Scientist: How does a small protein grip an exposed strand where acidic side chains alternate with greasy ones? That is the problem at this site on an FBD domain-containing protein from Brassicaceae.

The target is: MSCLDDAYIDFDSRPDDKFLATLSSLSSLALYLKDEMVVGCSTIKFSRLMECIIYPEESDWIEPTLLLLGNSPKLKSLTIDYDCTPEPEDLPLSWNPPSSVPGCLSSELELFVWKFYGGREEEEQFLKYILANAKCLKTAVISLMRTTPDLEMMMEALKDIPRVSTESKLMFET

The starting minibinder, 64 residues long, is: GRRKIVLVVLRGGKVAPDESIEGDTDAEVVAALEAALADAPRFSEPERDFLRKLLEKYRRRAAQ

The predicted pose of the binder on its target:
Amino acid sequence: MSCLDDAYIDFDSRPDDKFLATLSSLSSLALYLKDEMVVGCSTIKFSRLMECIIYPEESDWIEPTLLLLGNSPKLKSLTIDYDCTPEPEDLPLSWNPPSSVPGCLSSELELFVWKFYGGREEEEQFLKYILANAKCLKTAVISLMRTTPDLEMMMEALKDIPRVSTESKLMFET
Amino acid sequence: GRRKIVLVVLRGGKVAPDESIEGDTDAEVVAALEAALADAPRFSEPERDFLRKLLEKYRRRAAQ
């Protein structure tokens, strides 16, 4: 299975350990984060993973995504995509900063994308963490929910978030 | 060339062999992705978006 390069994963139940082991070879991953996948994916070393898209569903995606970042030393692109998320304002999010900064933030991550950012406190904390630690970041692209109240105020607040990568571009899509 | 496998794993916890895209070279993967996208009704819009991103990736690699 060293030939498996790319996967789009939307499982309703935890896959067996044999299949999970094959994911360590991926270079591109799109993953629906469900409770069943959180435990399985937290143990995988994604030694070759360069591009990851997270589709949050009904559970906290922040903690599992931080664990994935810690296990993905070569990751260059991370996307959080709420487009298919039912009621993202109701997700049971928590913010617990990691004990150590994921290595991919220090040396690899170049592109961060958030589709339909909601602006909740925990979301802002995660975003601030990425921007504060992604030393190699070239571009951050944030799109806002169409229903965002005071859209201009939200964009100005986002522009004020410090970025450790001072040359990076922050772009907004509406 | 090293054999490349693109796996599209659909919902329901099943790996469907018909959802695998394979090639020995980047150019062969491009052709397979183009064929899969031409038969796009079997894929959801997020799945098609992922395939399009992969197509862009493999086109860049094949052009090098």

Colleague: The binder lays its first strand alongside the target's strand around D6 and Y8, while its second helix covers the neighboring side chains. All structures and outcomes here are computed, so experiments might show something different.

Scientist: The first round is L7V+G12N+E47Q. What happens?

Colleague: Predicted binding is essentially unchanged, so the starting design remains the parent, the best so far. Binder L7 touches target L4 and F19 and makes backbone hydrogen bonds, whereas valine only grazes target D6. The loop's N12 loses glycine's hydrogen bond to target D12, and Q47 still meets target Y8. The contacts don't explain why these losses are tolerated.

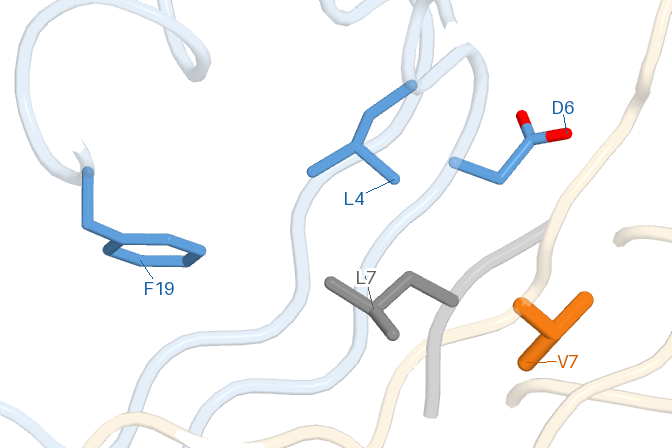
L7V near target L4, D6 and F19, with the old side chain gray, the new one orange and target residues blue. Throughout, dashed lines are the polar contacts of just the one model drawn; a bond that most other predictions lack is treated as absent in the text.

Scientist: And V6I, in the binder's first strand?

Colleague: It performs about like the parent in silico and is dropped. Isoleucine trades side-chain contact with target D6 for S2, L4 and a backbone bond to D6. Its binder neighbors both gain and lose contacts, which may even out.

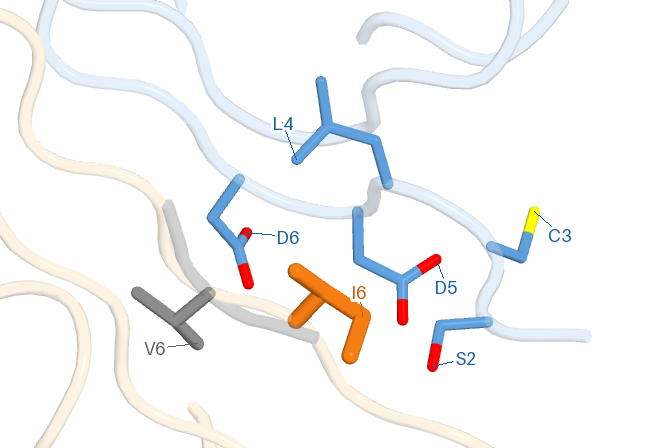
V6I beside target S2, C3, L4, D5 and D6.

Scientist: What about I5R+G12K+P46K?

Colleague: This combination is predicted to strengthen binding and becomes the parent. In the binder's helix, P46 touches only target Y8; lysine also reaches Y55 and forms salt bridges with D81 and D83. The loop's K12 bonds to the backbone of target D10 in place of D12, while R5 gives up isoleucine's contacts with target C3 and L4. Added positive charge plausibly suits this acidic surface, but no single replacement can take the credit.

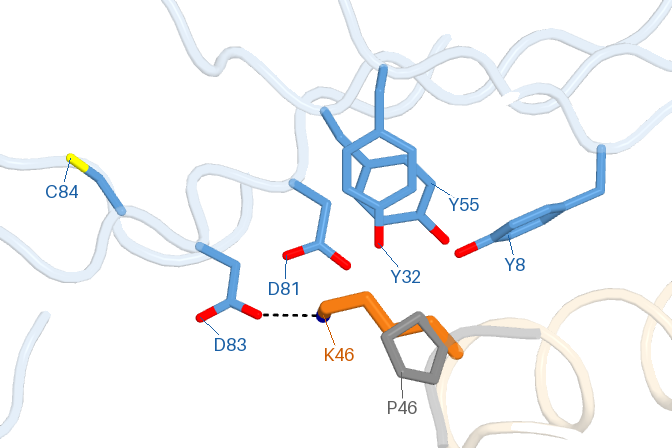
P46K among target Y8, Y32, Y55, D81, D83 and C84.

Scientist: How does V9Y+R11E+Y58E fare?

Colleague: It underperforms badly in silico, and the complex cannot be placed reliably. In the parent, V9 touches target Y8, R11 lies near target D10, and Y58 hydrogen-bonds to target D6. Glutamates facing those aspartates could be repelled, though the bulky new tyrosine may also matter.

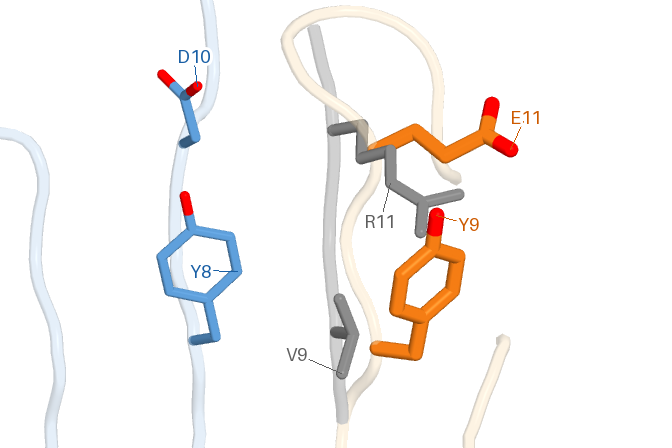
R11E and V9Y near target Y8 and D10.

Scientist: And L7E by itself?

Colleague: That is predicted to weaken binding. Binder position 7 shifts from target D6 and A7 toward L4 and gains backbone bonds, but binder L10 loses its bonds to target Y8 and D10. A carboxylate probably sits poorly beside a hydrophobic residue on an acidic strand.

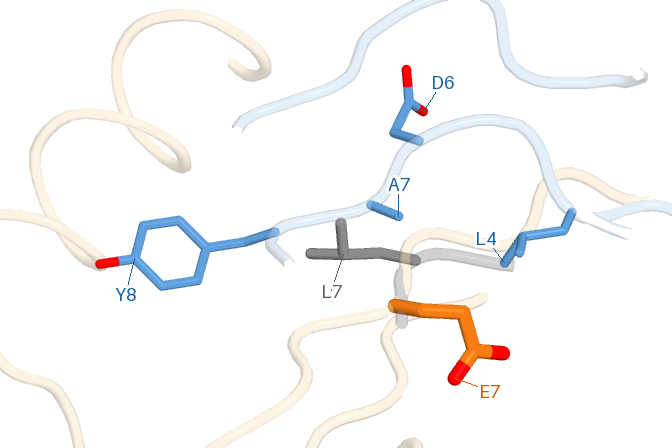
L7E with target L4, D6, A7 and Y8.

Scientist: What comes of V6P+Y58F+R60K?

Colleague: A large weakening of binding is predicted. Proline touches target S2 and C3 and bonds to D5, but it lacks the backbone NH that a strand normally uses. F58, without tyrosine's hydroxyl, loses the hydrogen bond to target D6. Binder position 60 has no lasting contact either way, so the other two are likelier causes.

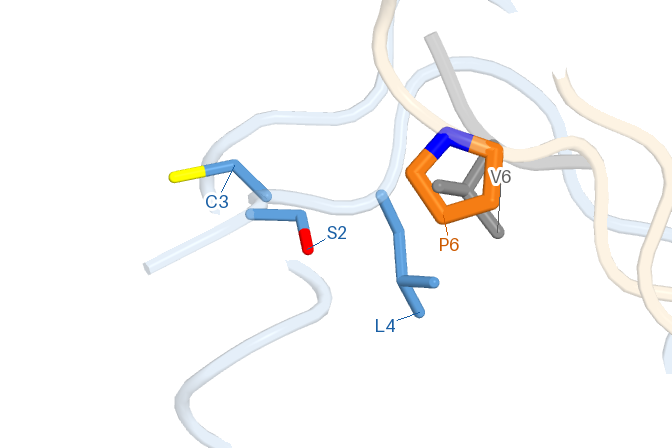
V6P next to target S2, C3 and L4.

Scientist: Does K53R, on the binder's helix, change anything?

Colleague: It is level with the parent in silico and is not kept. Arginine preserves the contact with target I53 and adds a salt bridge to E51. An exposed ion pair may gain little over the same charges in water.

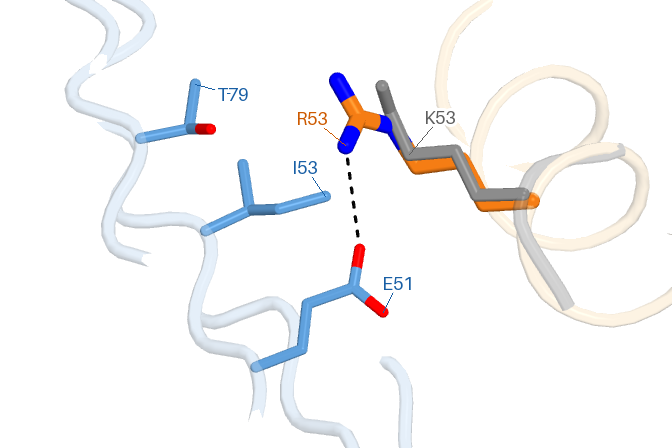
K53R near target E51, I53 and T79.

Scientist: What about E19V, in the binder's second strand?

Colleague: Predicted binding stays about the same, as does the parent. Neither side chain makes lasting contact with the target, which probably explains it.

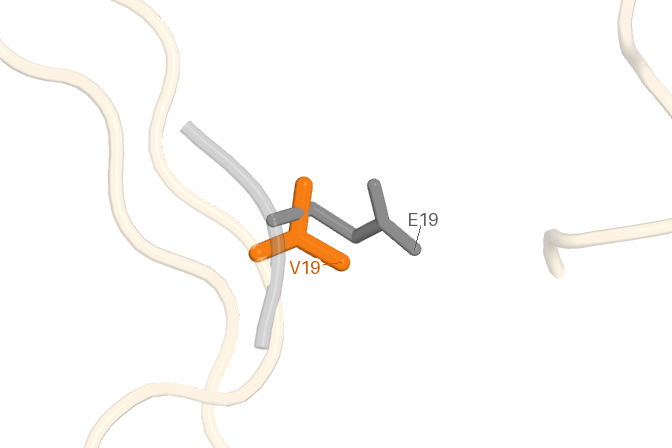
E19V, with no target residue close enough to draw.

Scientist: The next round is R11K+G13S+K46F.

Colleague: It heavily underperforms the parent in silico. The binder's loop replacements alter only faint contacts. Phenylalanine at 46 touches target D83 and C84, but loses Y8, Y55 and the salt bridges. That is the most visible loss, although replacing a flexible glycine could also strain the loop.

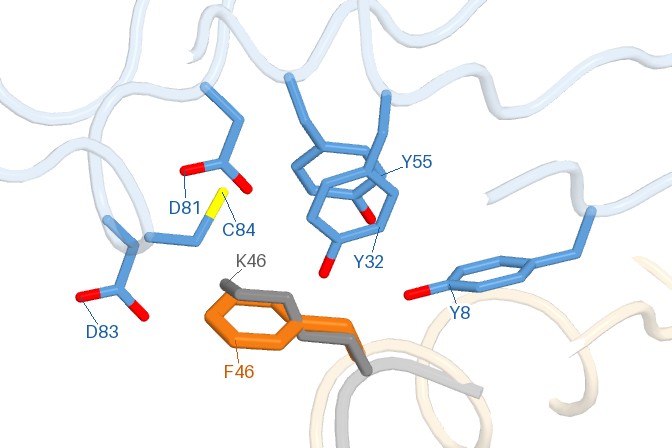
K46F among target Y8, Y32, Y55, D81, D83 and C84.

Scientist: And P17Q+E47R+Y58F?

Colleague: These are predicted to weaken binding sharply, leaving no trustworthy arrangement to inspect. In the parent, P17 is off the interface, E47 rests against target Y8, and Y58 bonds to target D6. Y58F recurs here, which makes it a suspect without isolating it.

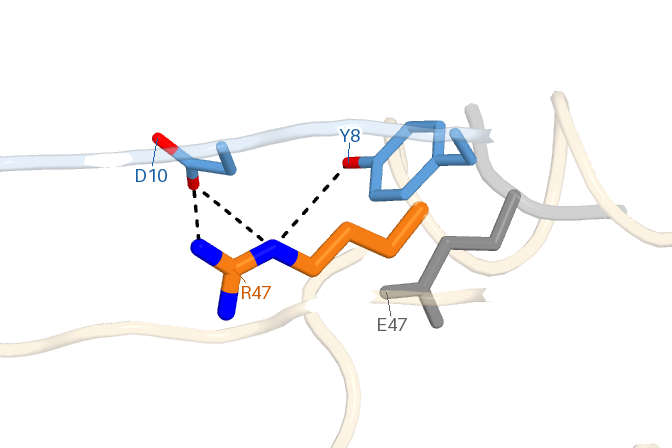
E47R near target Y8 and D10.

Scientist: How about K14W+K46I+L54I?

Colleague: The parent outperforms it in silico. Binder position 14 still only brushes target F11, and position 54 still meets target D6. I46 retains target Y8 and Y55 but cannot form salt bridges, while binder F50 loses target S28. Charge at 46 may matter, though the replacements are confounded.

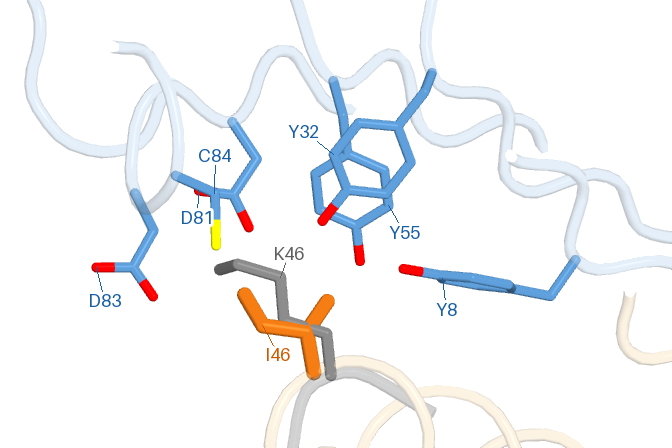
K46I among target Y8, Y32, Y55, D81, D83 and C84.

Scientist: What does K46R do alone?

Colleague: Predicted binding holds steady, so lysine stays. Arginine keeps target Y8, Y55 and the D81 salt bridge, exchanging D83 for a hydrogen bond to Y32. Either long, positive side chain seems to serve.

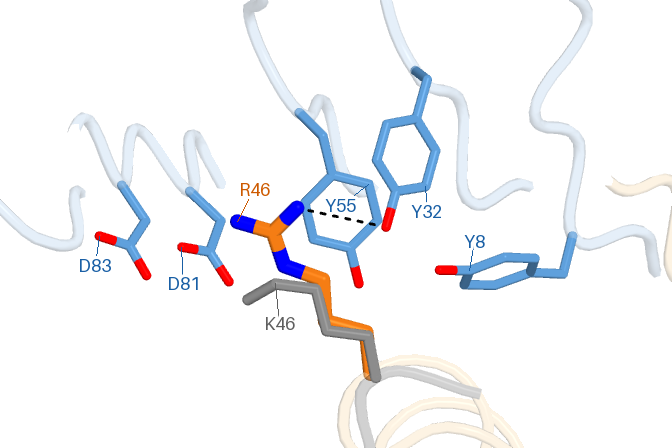
K46R with target Y8, Y32, Y55, D81 and D83.

Scientist: And Y58R, on the same helix?

Colleague: It is predicted to weaken binding greatly. Arginine forms salt bridges with target D5 and D6, but tyrosine's snug contact with D6 disappears, and binder F50 and K53 lose target S28 and I53. The ring and hydroxyl may seat the helix in a way that charge cannot.

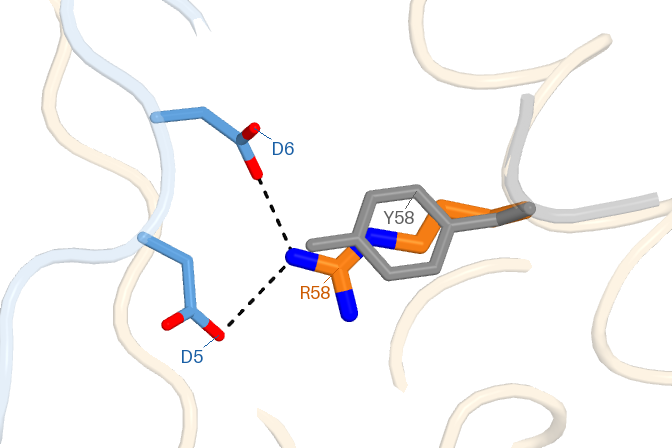
Y58R facing target D5 and D6.

Scientist: What happens with L10R, just past the binder's first strand?

Colleague: It outperforms by a wide margin in silico and becomes the parent. Leucine bonds to the backbone of target Y8 and D10 and touches I9, F11 and F19, while arginine hardly reaches D10. However, binder V9 takes over leucine's contacts, and binder K4, L7 and V8 gain target D5, F19 and Y8, respectively. The benefit seems to come from the strand settling into a different alignment.

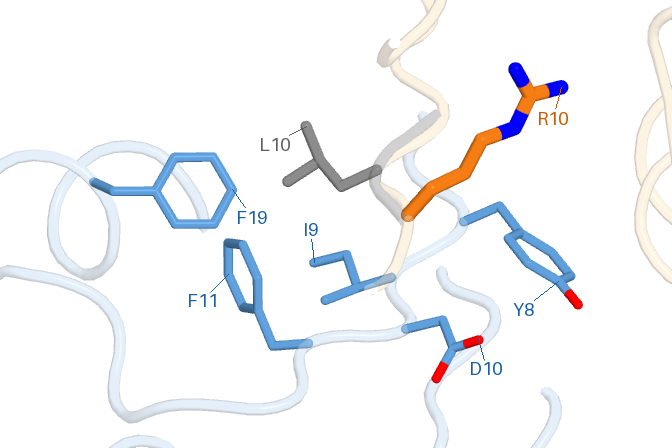
L10R near target Y8, I9, D10, F11 and F19.

Scientist: From there, what does R5L+V9A+K12N do?

Colleague: Binding is predicted to weaken substantially. L5 keeps its backbone pairing but loses target S2. Alanine at 9 retains target F11 and the bond to Y8, but loses I9, F19 and the bond to D10. N12 gives up lysine's bond to target D12. Poorer hydrophobic filling and less positive charge could both contribute.

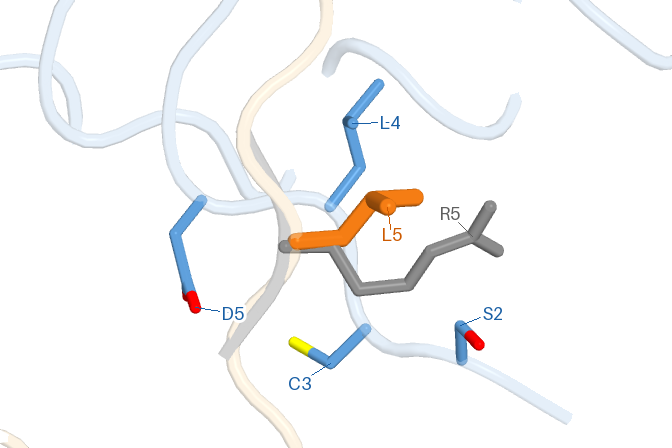
R5L beside target S2, C3, L4 and D5.

Scientist: And F50W, in the binder's helix?

Colleague: No real change in binding is predicted, and phenylalanine stays. Tryptophan still covers target A7, Y8 and A30, exchanging S28 for D6, while binder K53 slips off target I53. The patch apparently accepts either ring.

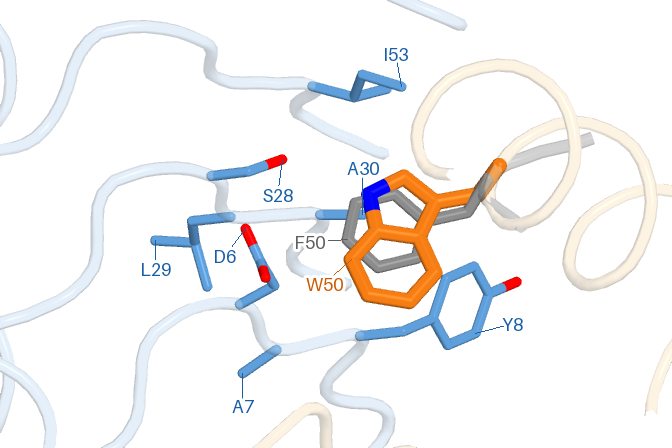
F50W over target D6, A7, Y8, S28, L29, A30 and I53.

Scientist: What about R5N+V8M+Y58N?

Colleague: It underperforms severely in silico. N5 and M8 preserve their predecessors' contacts, whereas N58 leaves target D6 altogether. Losing tyrosine is the likeliest cause, though the missing charge at binder position 5 may add to it.

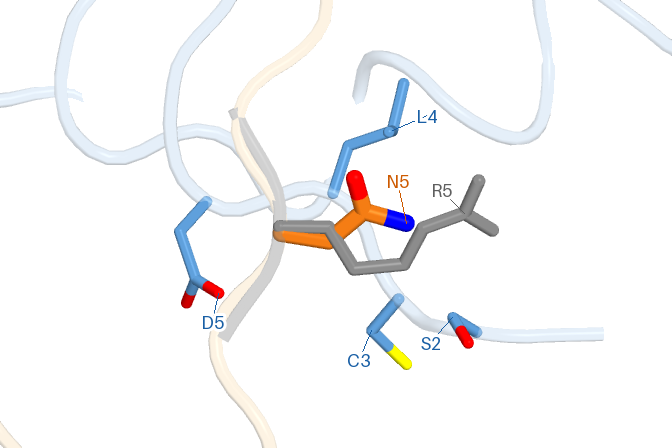
R5N beside target S2, C3, L4 and D5.

Scientist: Which design is best overall?

Colleague: The one carrying I5R+G12K+P46K and then L10R. It far outperforms the start in silico, and its interface is predicted with confidence.

Its sequence is: GRRKRVLVVRRKGKVAPDESIEGDTDAEVVAALEAALADAPRFSEKERDFLRKLLEKYRRRAAQ

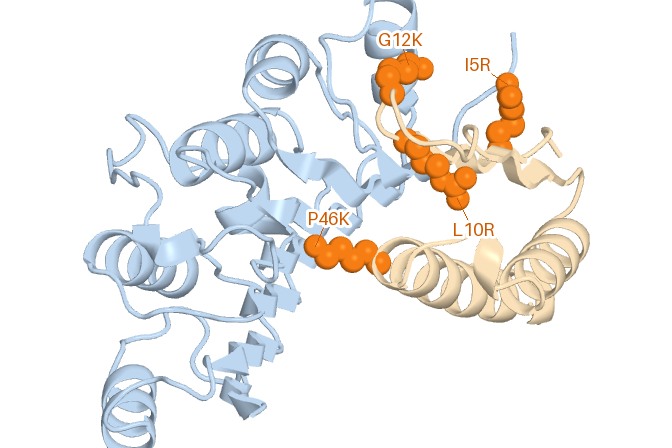
The final complex, with the target pale blue, the binder pale orange and side chains that differ from the start as orange spheres.

Scientist: So what does this target want from a binder?

Colleague: The predictions favor a strand whose positions 5, 7 and 9 pair with the target's backbone from D5 to D10. Hydrophobic side chains at 7 and 9 meet target L4, I9, F11 and F19, and arginine is preferred to leucine at 10, apparently indirectly. Binder R11 forms salt bridges with target D10 and E57.

On the helix, they favor an aromatic ring at 50 and tyrosine at 58, which joins binder L54 and K57 around target D6. Lysine or arginine suits position 46, against target Y8 and Y55, although its salt bridges do not persist in the final model.

They argue against glutamate at 7 and replacing Y58, and less certainly against proline in the strand, shrinking V9 or a hydrophobic residue at 46. An extra salt bridge alone does not guarantee stronger predicted binding.